The target is a bacterial anti-anti-sigma factor, and the binder is an antibody Fv. The site combines target loops with the neighbouring helices, offering hydrophobic side chains alongside polar and charged ones.

Target sequence: MADTFQVTVRKEPNYAVLYTDGYINNTGGEKIAQECYKMLDEGIKNFILNLAKSPIVNSVGIAVLIELIERVREDGEKVIFCNCTPVISKTFKIMGLTQYAELYNDEKEAVAHIHS

Starting design: VH: EVKLHQSGAELVNPGASVKISCKAPGYLFLDYPTEWVKQRPGHGLEWIGEIQPYYGETNYNEKFKDKATFTADTSSNTAYMQLSSLTSDDSAVYYCAKDFILYWGQGTTVTVSS VL: DIELTQSPSSMYASLGERVTITCKASQDIKYFLNWFQQKPGKSPKTLIYHASNLMDGVPSRFSGSGSGQDYSLIISSLEFEDMGIYYCLQQYSDPLTFGGGTKLELK

Backbone model:
């Protein structure tokens, strides 16, 4: 139960949306990264991480997400986030993730940004 | 003000176990992992591991995986660390920390007698 | 494991002096570095988080800087109450690790 992390993916022509469910620690972060790396190899360049079901992170999880963001910047285009809880948003700012990626209130806003 | 309150000092026999508590404010307890740290003179500070009470997820430093066991009680906003099979090497001050190790408990001294 | 090497291991300094303590990581830790102070018989007190952000209530004479593998804690004008041991901590990769400490004593 608490040790299960799930990622479901909705692919679109120019981006994918990852829906995470569970704890974004080292393991959760790595599962997100592996899904994104697989899709980078398939030619998808933009990723939206929808964190509506991932209200909790730790520092190592954030570090893994920053590495993912940098890798996508090099081999693709961007990673952006939506549906972050207030705790996640604060933590991302304190731990410096917002220097690497933007946060949007919801998926619709994140998608609009991808198309702009 | 953030206050992490740890249980009192322990004098214990070799081979026994001890359980240390760390009570945090409710607003801090669930949203952040509780980190555990060991400090001995001449050995510096060592991270033992963490527990995330929301998920019940534990993560142990490999060095301590056979020594320490973490639990949490959400009804009392209290995290616990149990140290087993105690030896003189386990004599130390043990700290809990919260909010990504921004706030520290007052420490719990464990002394393993002969 | 990420090793943090603090320098110096100990030092003497005069009141009003500028003090610089360094922490070198064995790999890039992307600002995931905290500084804390510990006085004899007391628990640690965090001064700086994420390399350069000052904790509330910490005097402005304390500052942090650095990037990559190289980080510094600076006390712009040493005060008597600044005596103690200073540690760095990385939170970038498991296991979390601490520097060996820097003992700061009044000259």

All structures and binding effects are computed, with no experimental measurement behind them. Numbering is sequential along each chain. Binder residues are marked VH or VL, and unmarked residues belong to the target. Each round mutates the working design, the best so far, which stays unchanged unless mutations are said to carry forward.

## Round 1: VH Y32D + VL F32T

VH Y32 in CDR-H1 grazes V87, K90 and T91, while VL F32 in CDR-L1 packs against I62, A63, I66 and M95. The pair likely disfavors complex formation. The aspartate makes no lasting contact, the threonine only brushes M95, and VL Q91 loses its backbone hydrogen bond to S59. Uncovering the hydrophobic patch is a plausible cost, although neither mutation is isolated.

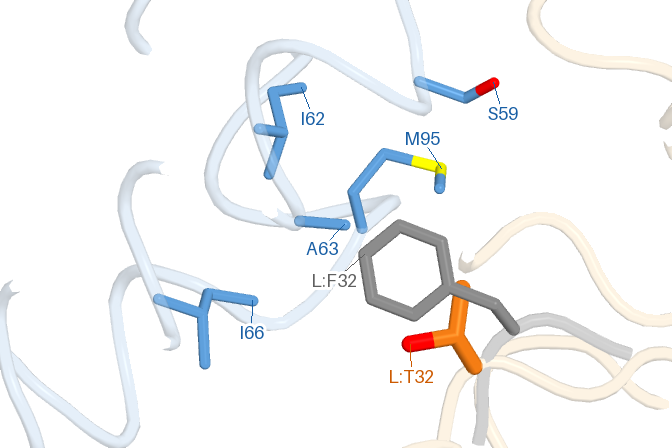
VL F32T near I62, A63, I66 and M95, with the old side chain gray, the new one orange and target residues blue. Throughout, dashed lines are the polar contacts of just the one model drawn; a bond that most other predictions lack is treated as absent in the text.

## Round 2: VH Y55D

VH Y55 in CDR-H2 lies against G22, Y23 and I56 and hydrogen-bonds to the G22 backbone. According to the prediction, VH Y55D makes the binder much worse at holding the target. Aspartate hardly reaches Y23 and I56, and seems too short and polar to cover these loops.

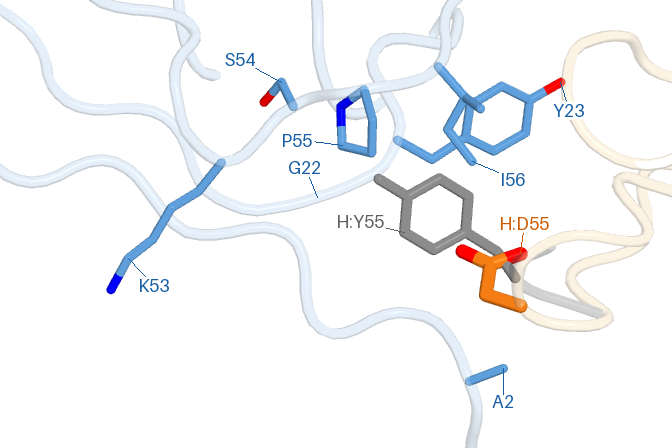
VH Y55D near G22, Y23 and I56.

## Round 3: VH L30P + VH Y32R

In CDR-H1, VH L30 skims I56, and VH Y32 sits loosely by V87, K90 and T91. This variant is predicted to bind worse than the working design. Proline keeps the marginal contact, while arginine brings a positive charge close to K90. Repulsion may contribute, but a backbone effect of proline cannot be excluded.

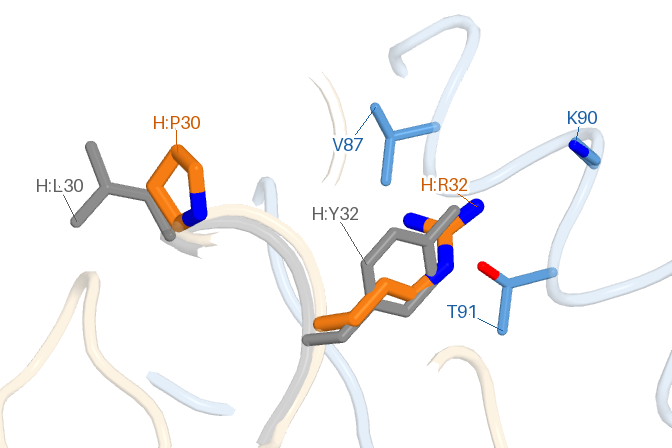
VH Y32R + VH L30P, with V87, K90 and T91.

## Round 4: VH F100M

VH F100 in CDR-H3 rests on N58, S59 and T91. With VH F100M, the binder is expected to track the working design closely. Methionine retains those contacts and adds M95, suggesting that a flexible hydrophobic chain can stand in for the ring.

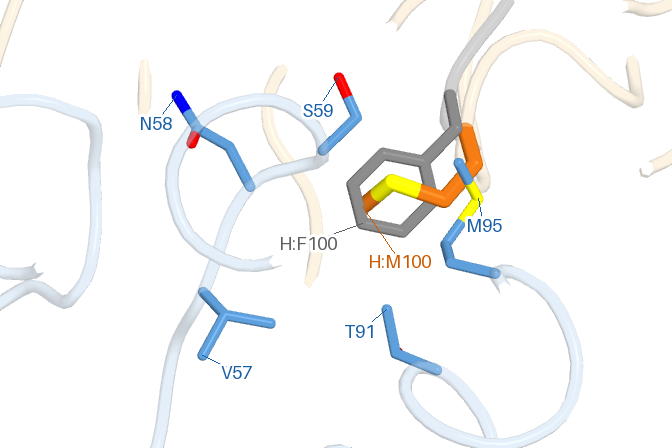
VH F100M near N58, S59, T91 and M95.

## Round 5: VL K30N

VL K30 in CDR-L1 forms a salt bridge with E70. VL K30N likely weakens the complex. The shorter, neutral asparagine hydrogen-bonds to Y100 instead, which apparently does not make up for the lost charge pair.

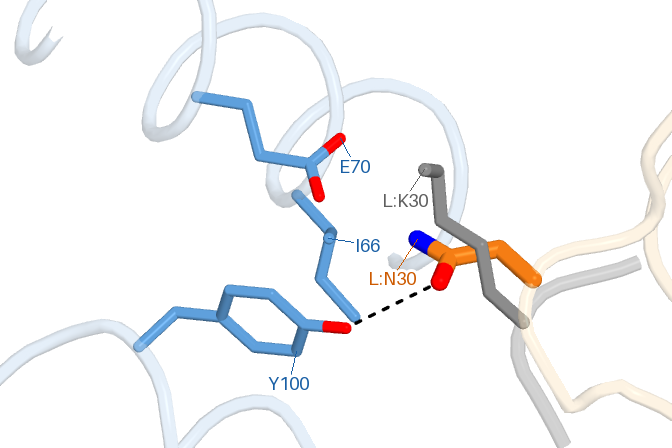
VL K30N near E70 and Y100.

## Round 6: VL F32H

VL F32 spans I62, A63, I66 and M95. According to the prediction, VL F32H leaves the binder far less able to hold the target. Histidine keeps only A63 and I66, and the VL Q91 bond to S59 disappears. A smaller, polar ring probably suits this nonpolar surface poorly.

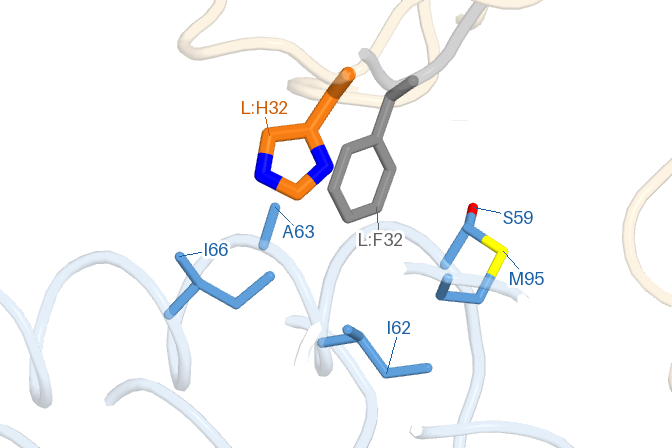
VL F32H near I62, A63, I66 and M95.

## Round 7: VH P33Q

VH P33 in CDR-H1 has only glancing contact with Y23 and N58. The VH P33Q variant is predicted to bind better than the working design, and the mutation carries forward. Glutamine packs against N58 and VH F100 gains V57, though VH Y54 loses P55. The longer polar side chain likely fills space beside the loop that proline cannot reach.

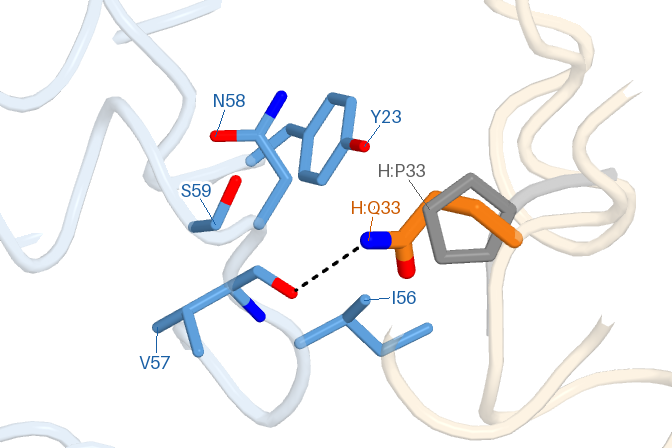
VH P33Q near Y23, V57 and N58.

## Round 8: VH Y55L + VL Y92I

VH Y55 covers G22, Y23 and I56, while VL Y92 in CDR-L3 contacts A63 and hydrogen-bonds to E67. With both mutations, the binder is expected to fall far behind the working design. Leucine keeps Y23 and I56 and isoleucine keeps A63, but both rings and their hydrogen bonds, to G22 and E67, are gone. This round cannot divide the loss between them.

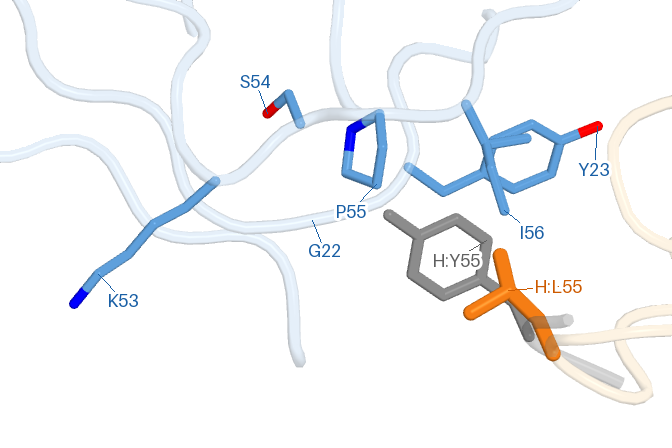
VH Y55L near G22, Y23 and I56.

## Round 9: VH Y32M + VL S93Q

VH Y32 now packs against V87 and hydrogen-bonds to K90, while VL S93 in CDR-L3 grazes V60. The combination likely disfavors complex formation. Methionine only skims V87 and T91, and glutamine gains nothing at V60. Loss of the tyrosine contacts is the more visible explanation, though it is not tested alone.

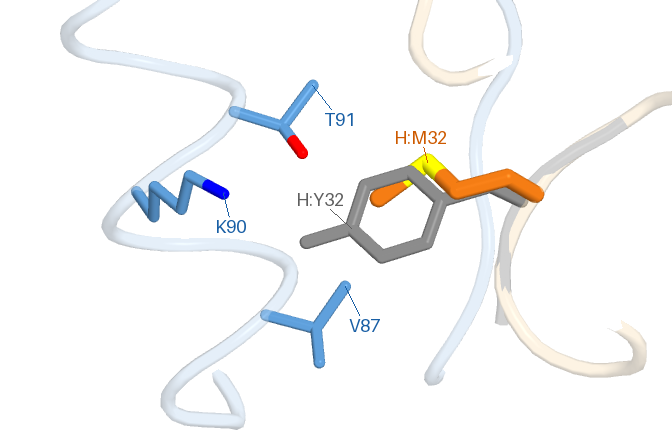
VH Y32M near V87, K90 and T91.

## Round 10: VH D99H + VL K30Q

VH D99 in CDR-H3 forms a salt bridge with K90, as VL K30 does with E70. According to the prediction, these mutations loosen the binder's hold on the target. Histidine scarcely contacts K90 and I94, glutamine keeps a hydrogen bond to E70, and VH Y32 loses its bond to K90. Removing both charge pairs probably accounts for the decline.

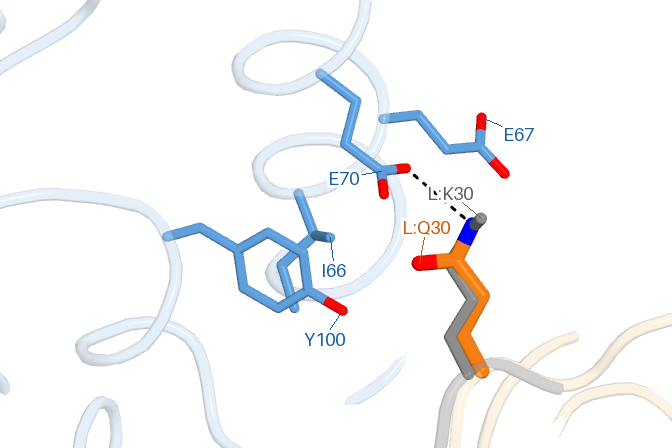
VL K30Q near E70.

## Round 11: VL F32L

VL F32 still covers I62, A63, I66 and M95. The VL F32L variant is predicted to bind far worse than the working design. Leucine retains everything but I62, which threonine and histidine also miss. Hydrophobicity alone therefore seems insufficient, and the reach and flat shape of the phenyl ring likely matter.

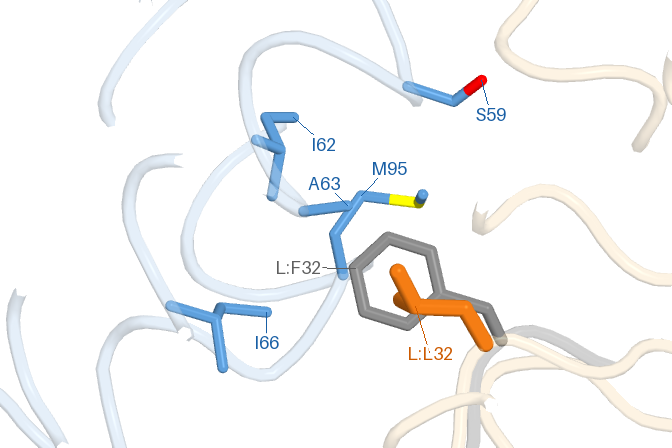
VL F32L near I62, A63, I66 and M95.

## Round 12: VL Y31K + VL D94F

VL Y31 in CDR-L1 brushes Y100, and VL D94 in CDR-L3 brushes V60. With this pair, the binder is expected to outbind the working design, and both mutations carry forward. Phenylalanine packs against V60, while lysine only grazes Q99. Elsewhere, VH E57 gains a hydrogen bond to N25, VL Q91 reaches M95, and VH E50 loses its bond to N58. Replacing a charge with a ring beside valine is a plausible benefit, but the credit belongs to the pair.

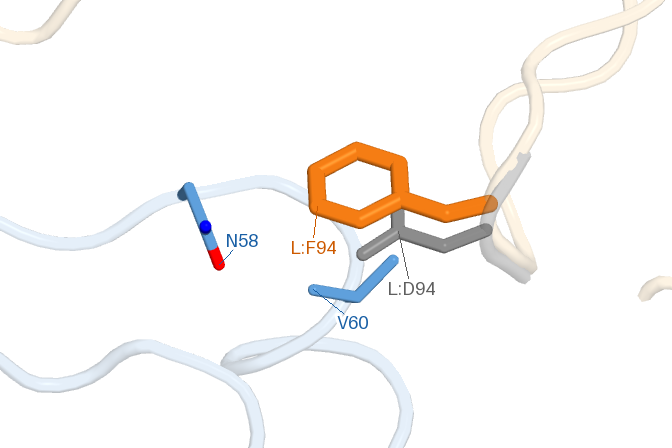
VL D94F near N58 and V60.

## Round 13: VH F100Y + VL Y49F

VH F100 now contacts V57, N58, S59, I62, T91 and M95, and the framework residue VL Y49 rests on I94. Together, the mutations likely weaken the complex. The new tyrosine hydrogen-bonds to the V57 backbone but loses I62, while the new phenylalanine keeps I94. A hydroxyl may fit poorly in the enclosed VH site, although either mutation could be responsible.

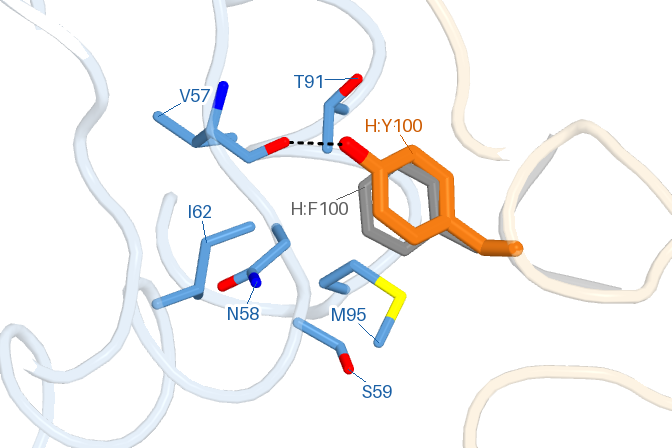
VH F100Y near V57, I62, T91 and M95.

## Round 14: VH Y55L

VH Y55 packs against G22, Y23 and I56, now without its backbone hydrogen bond. According to the prediction, VH Y55L alone makes the binder worse at holding the target. Leucine keeps Y23 and I56 but misses G22, as aspartate does, suggesting that the ring's coverage matters in its own right.

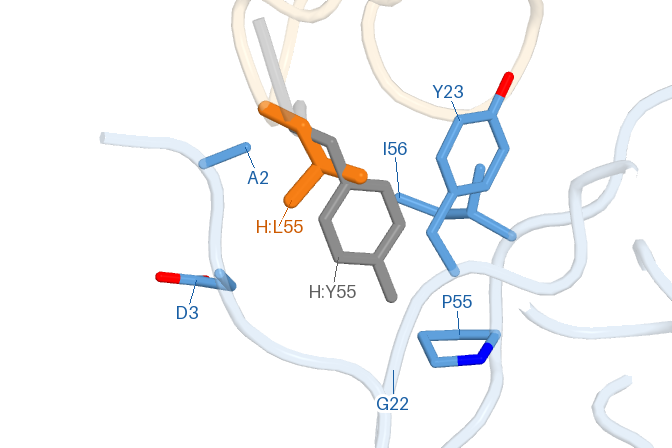
VH Y55L near G22, Y23 and I56.

## Round 15: VL Y92F

VL Y92 contacts A63 and hydrogen-bonds to E67. The VL Y92F variant is predicted to bind about as well as the working design. Phenylalanine keeps A63 and gives up the hydrogen bond, so the hydroxyl appears dispensable.

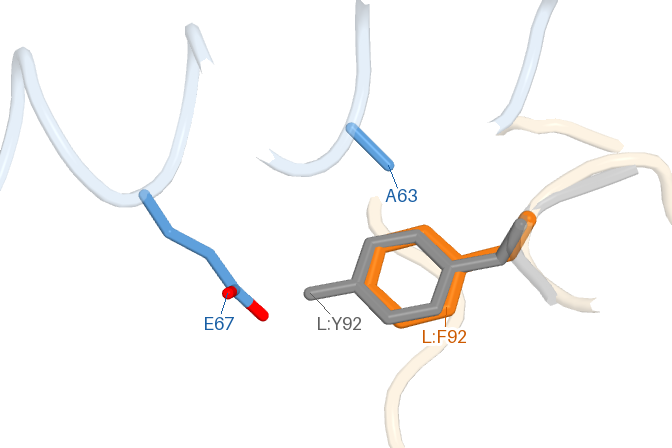
VL Y92F near A63 and E67.

## Round 16: VH D31Y

VH D31 in CDR-H1 lies against V87. With VH D31Y, the binder is expected to stay roughly level with the working design. Tyrosine adds packing on I56, but hydrogen bonds from VH Y32 to K90 and VH Q33 to Y23 are lost. The gain and losses may cancel.

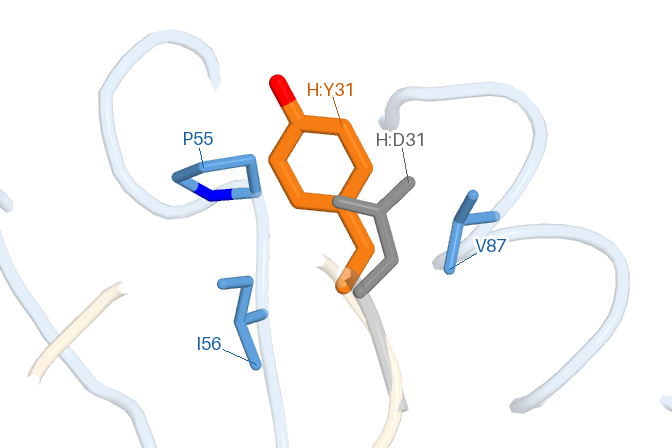
VH D31Y near I56 and V87.

## The resulting design

The best design carries VH P33Q + VL Y31K + VL D94F. It is predicted to bind far better than the starting design, with a confidently modelled interface.

Final design: VH: EVKLHQSGAELVNPGASVKISCKAPGYLFLDYQTEWVKQRPGHGLEWIGEIQPYYGETNYNEKFKDKATFTADTSSNTAYMQLSSLTSDDSAVYYCAKDFILYWGQGTTVTVSS VL: DIELTQSPSSMYASLGERVTITCKASQDIKKFLNWFQQKPGKSPKTLIYHASNLMDGVPSRFSGSGSGQDYSLIISSLEFEDMGIYYCLQQYSFPLTFGGGTKLELK

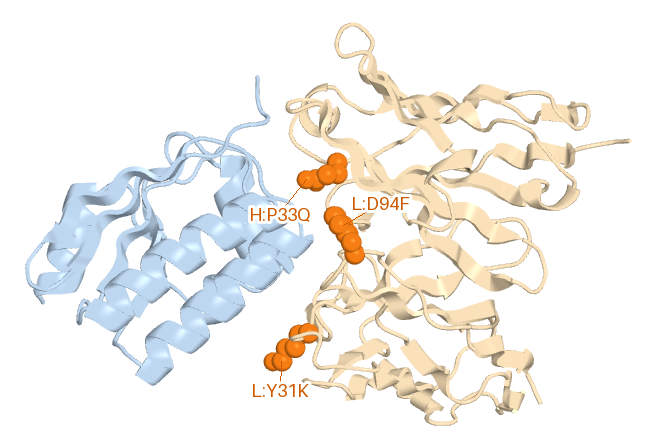
The whole final complex, with the target pale blue, the binder pale orange and side chains that differ from the start as orange spheres.

## What the target wants

The predictions favor aromatic cover on two surfaces: phenylalanine at VL 32 over I62, A63, I66 and M95, and tyrosine at VH 55 over G22, Y23 and I56. Smaller replacements fare worse at both, even hydrophobic leucine. Between them, VH 100 suits a large nonpolar side chain, with methionine about matching phenylalanine.

Among polar residues, the predictions favor glutamine at VH 33, which in the final model hydrogen-bonds to Y23 and the V57 backbone, and lysine at VL 30 opposite E70. Paired mutations offer weaker support for keeping VH D99 and VH Y32 beside K90, and for phenylalanine at VL 94 on V60, together with VL K31. VL 92 tolerates losing its hydroxyl, and VH 31 accepts tyrosine.

The predictions argue against shrinking the two key rings, trading salt bridges for neutral hydrogen bonds and, more tentatively, placing positive charge near K90 or a hydroxyl at VH 100.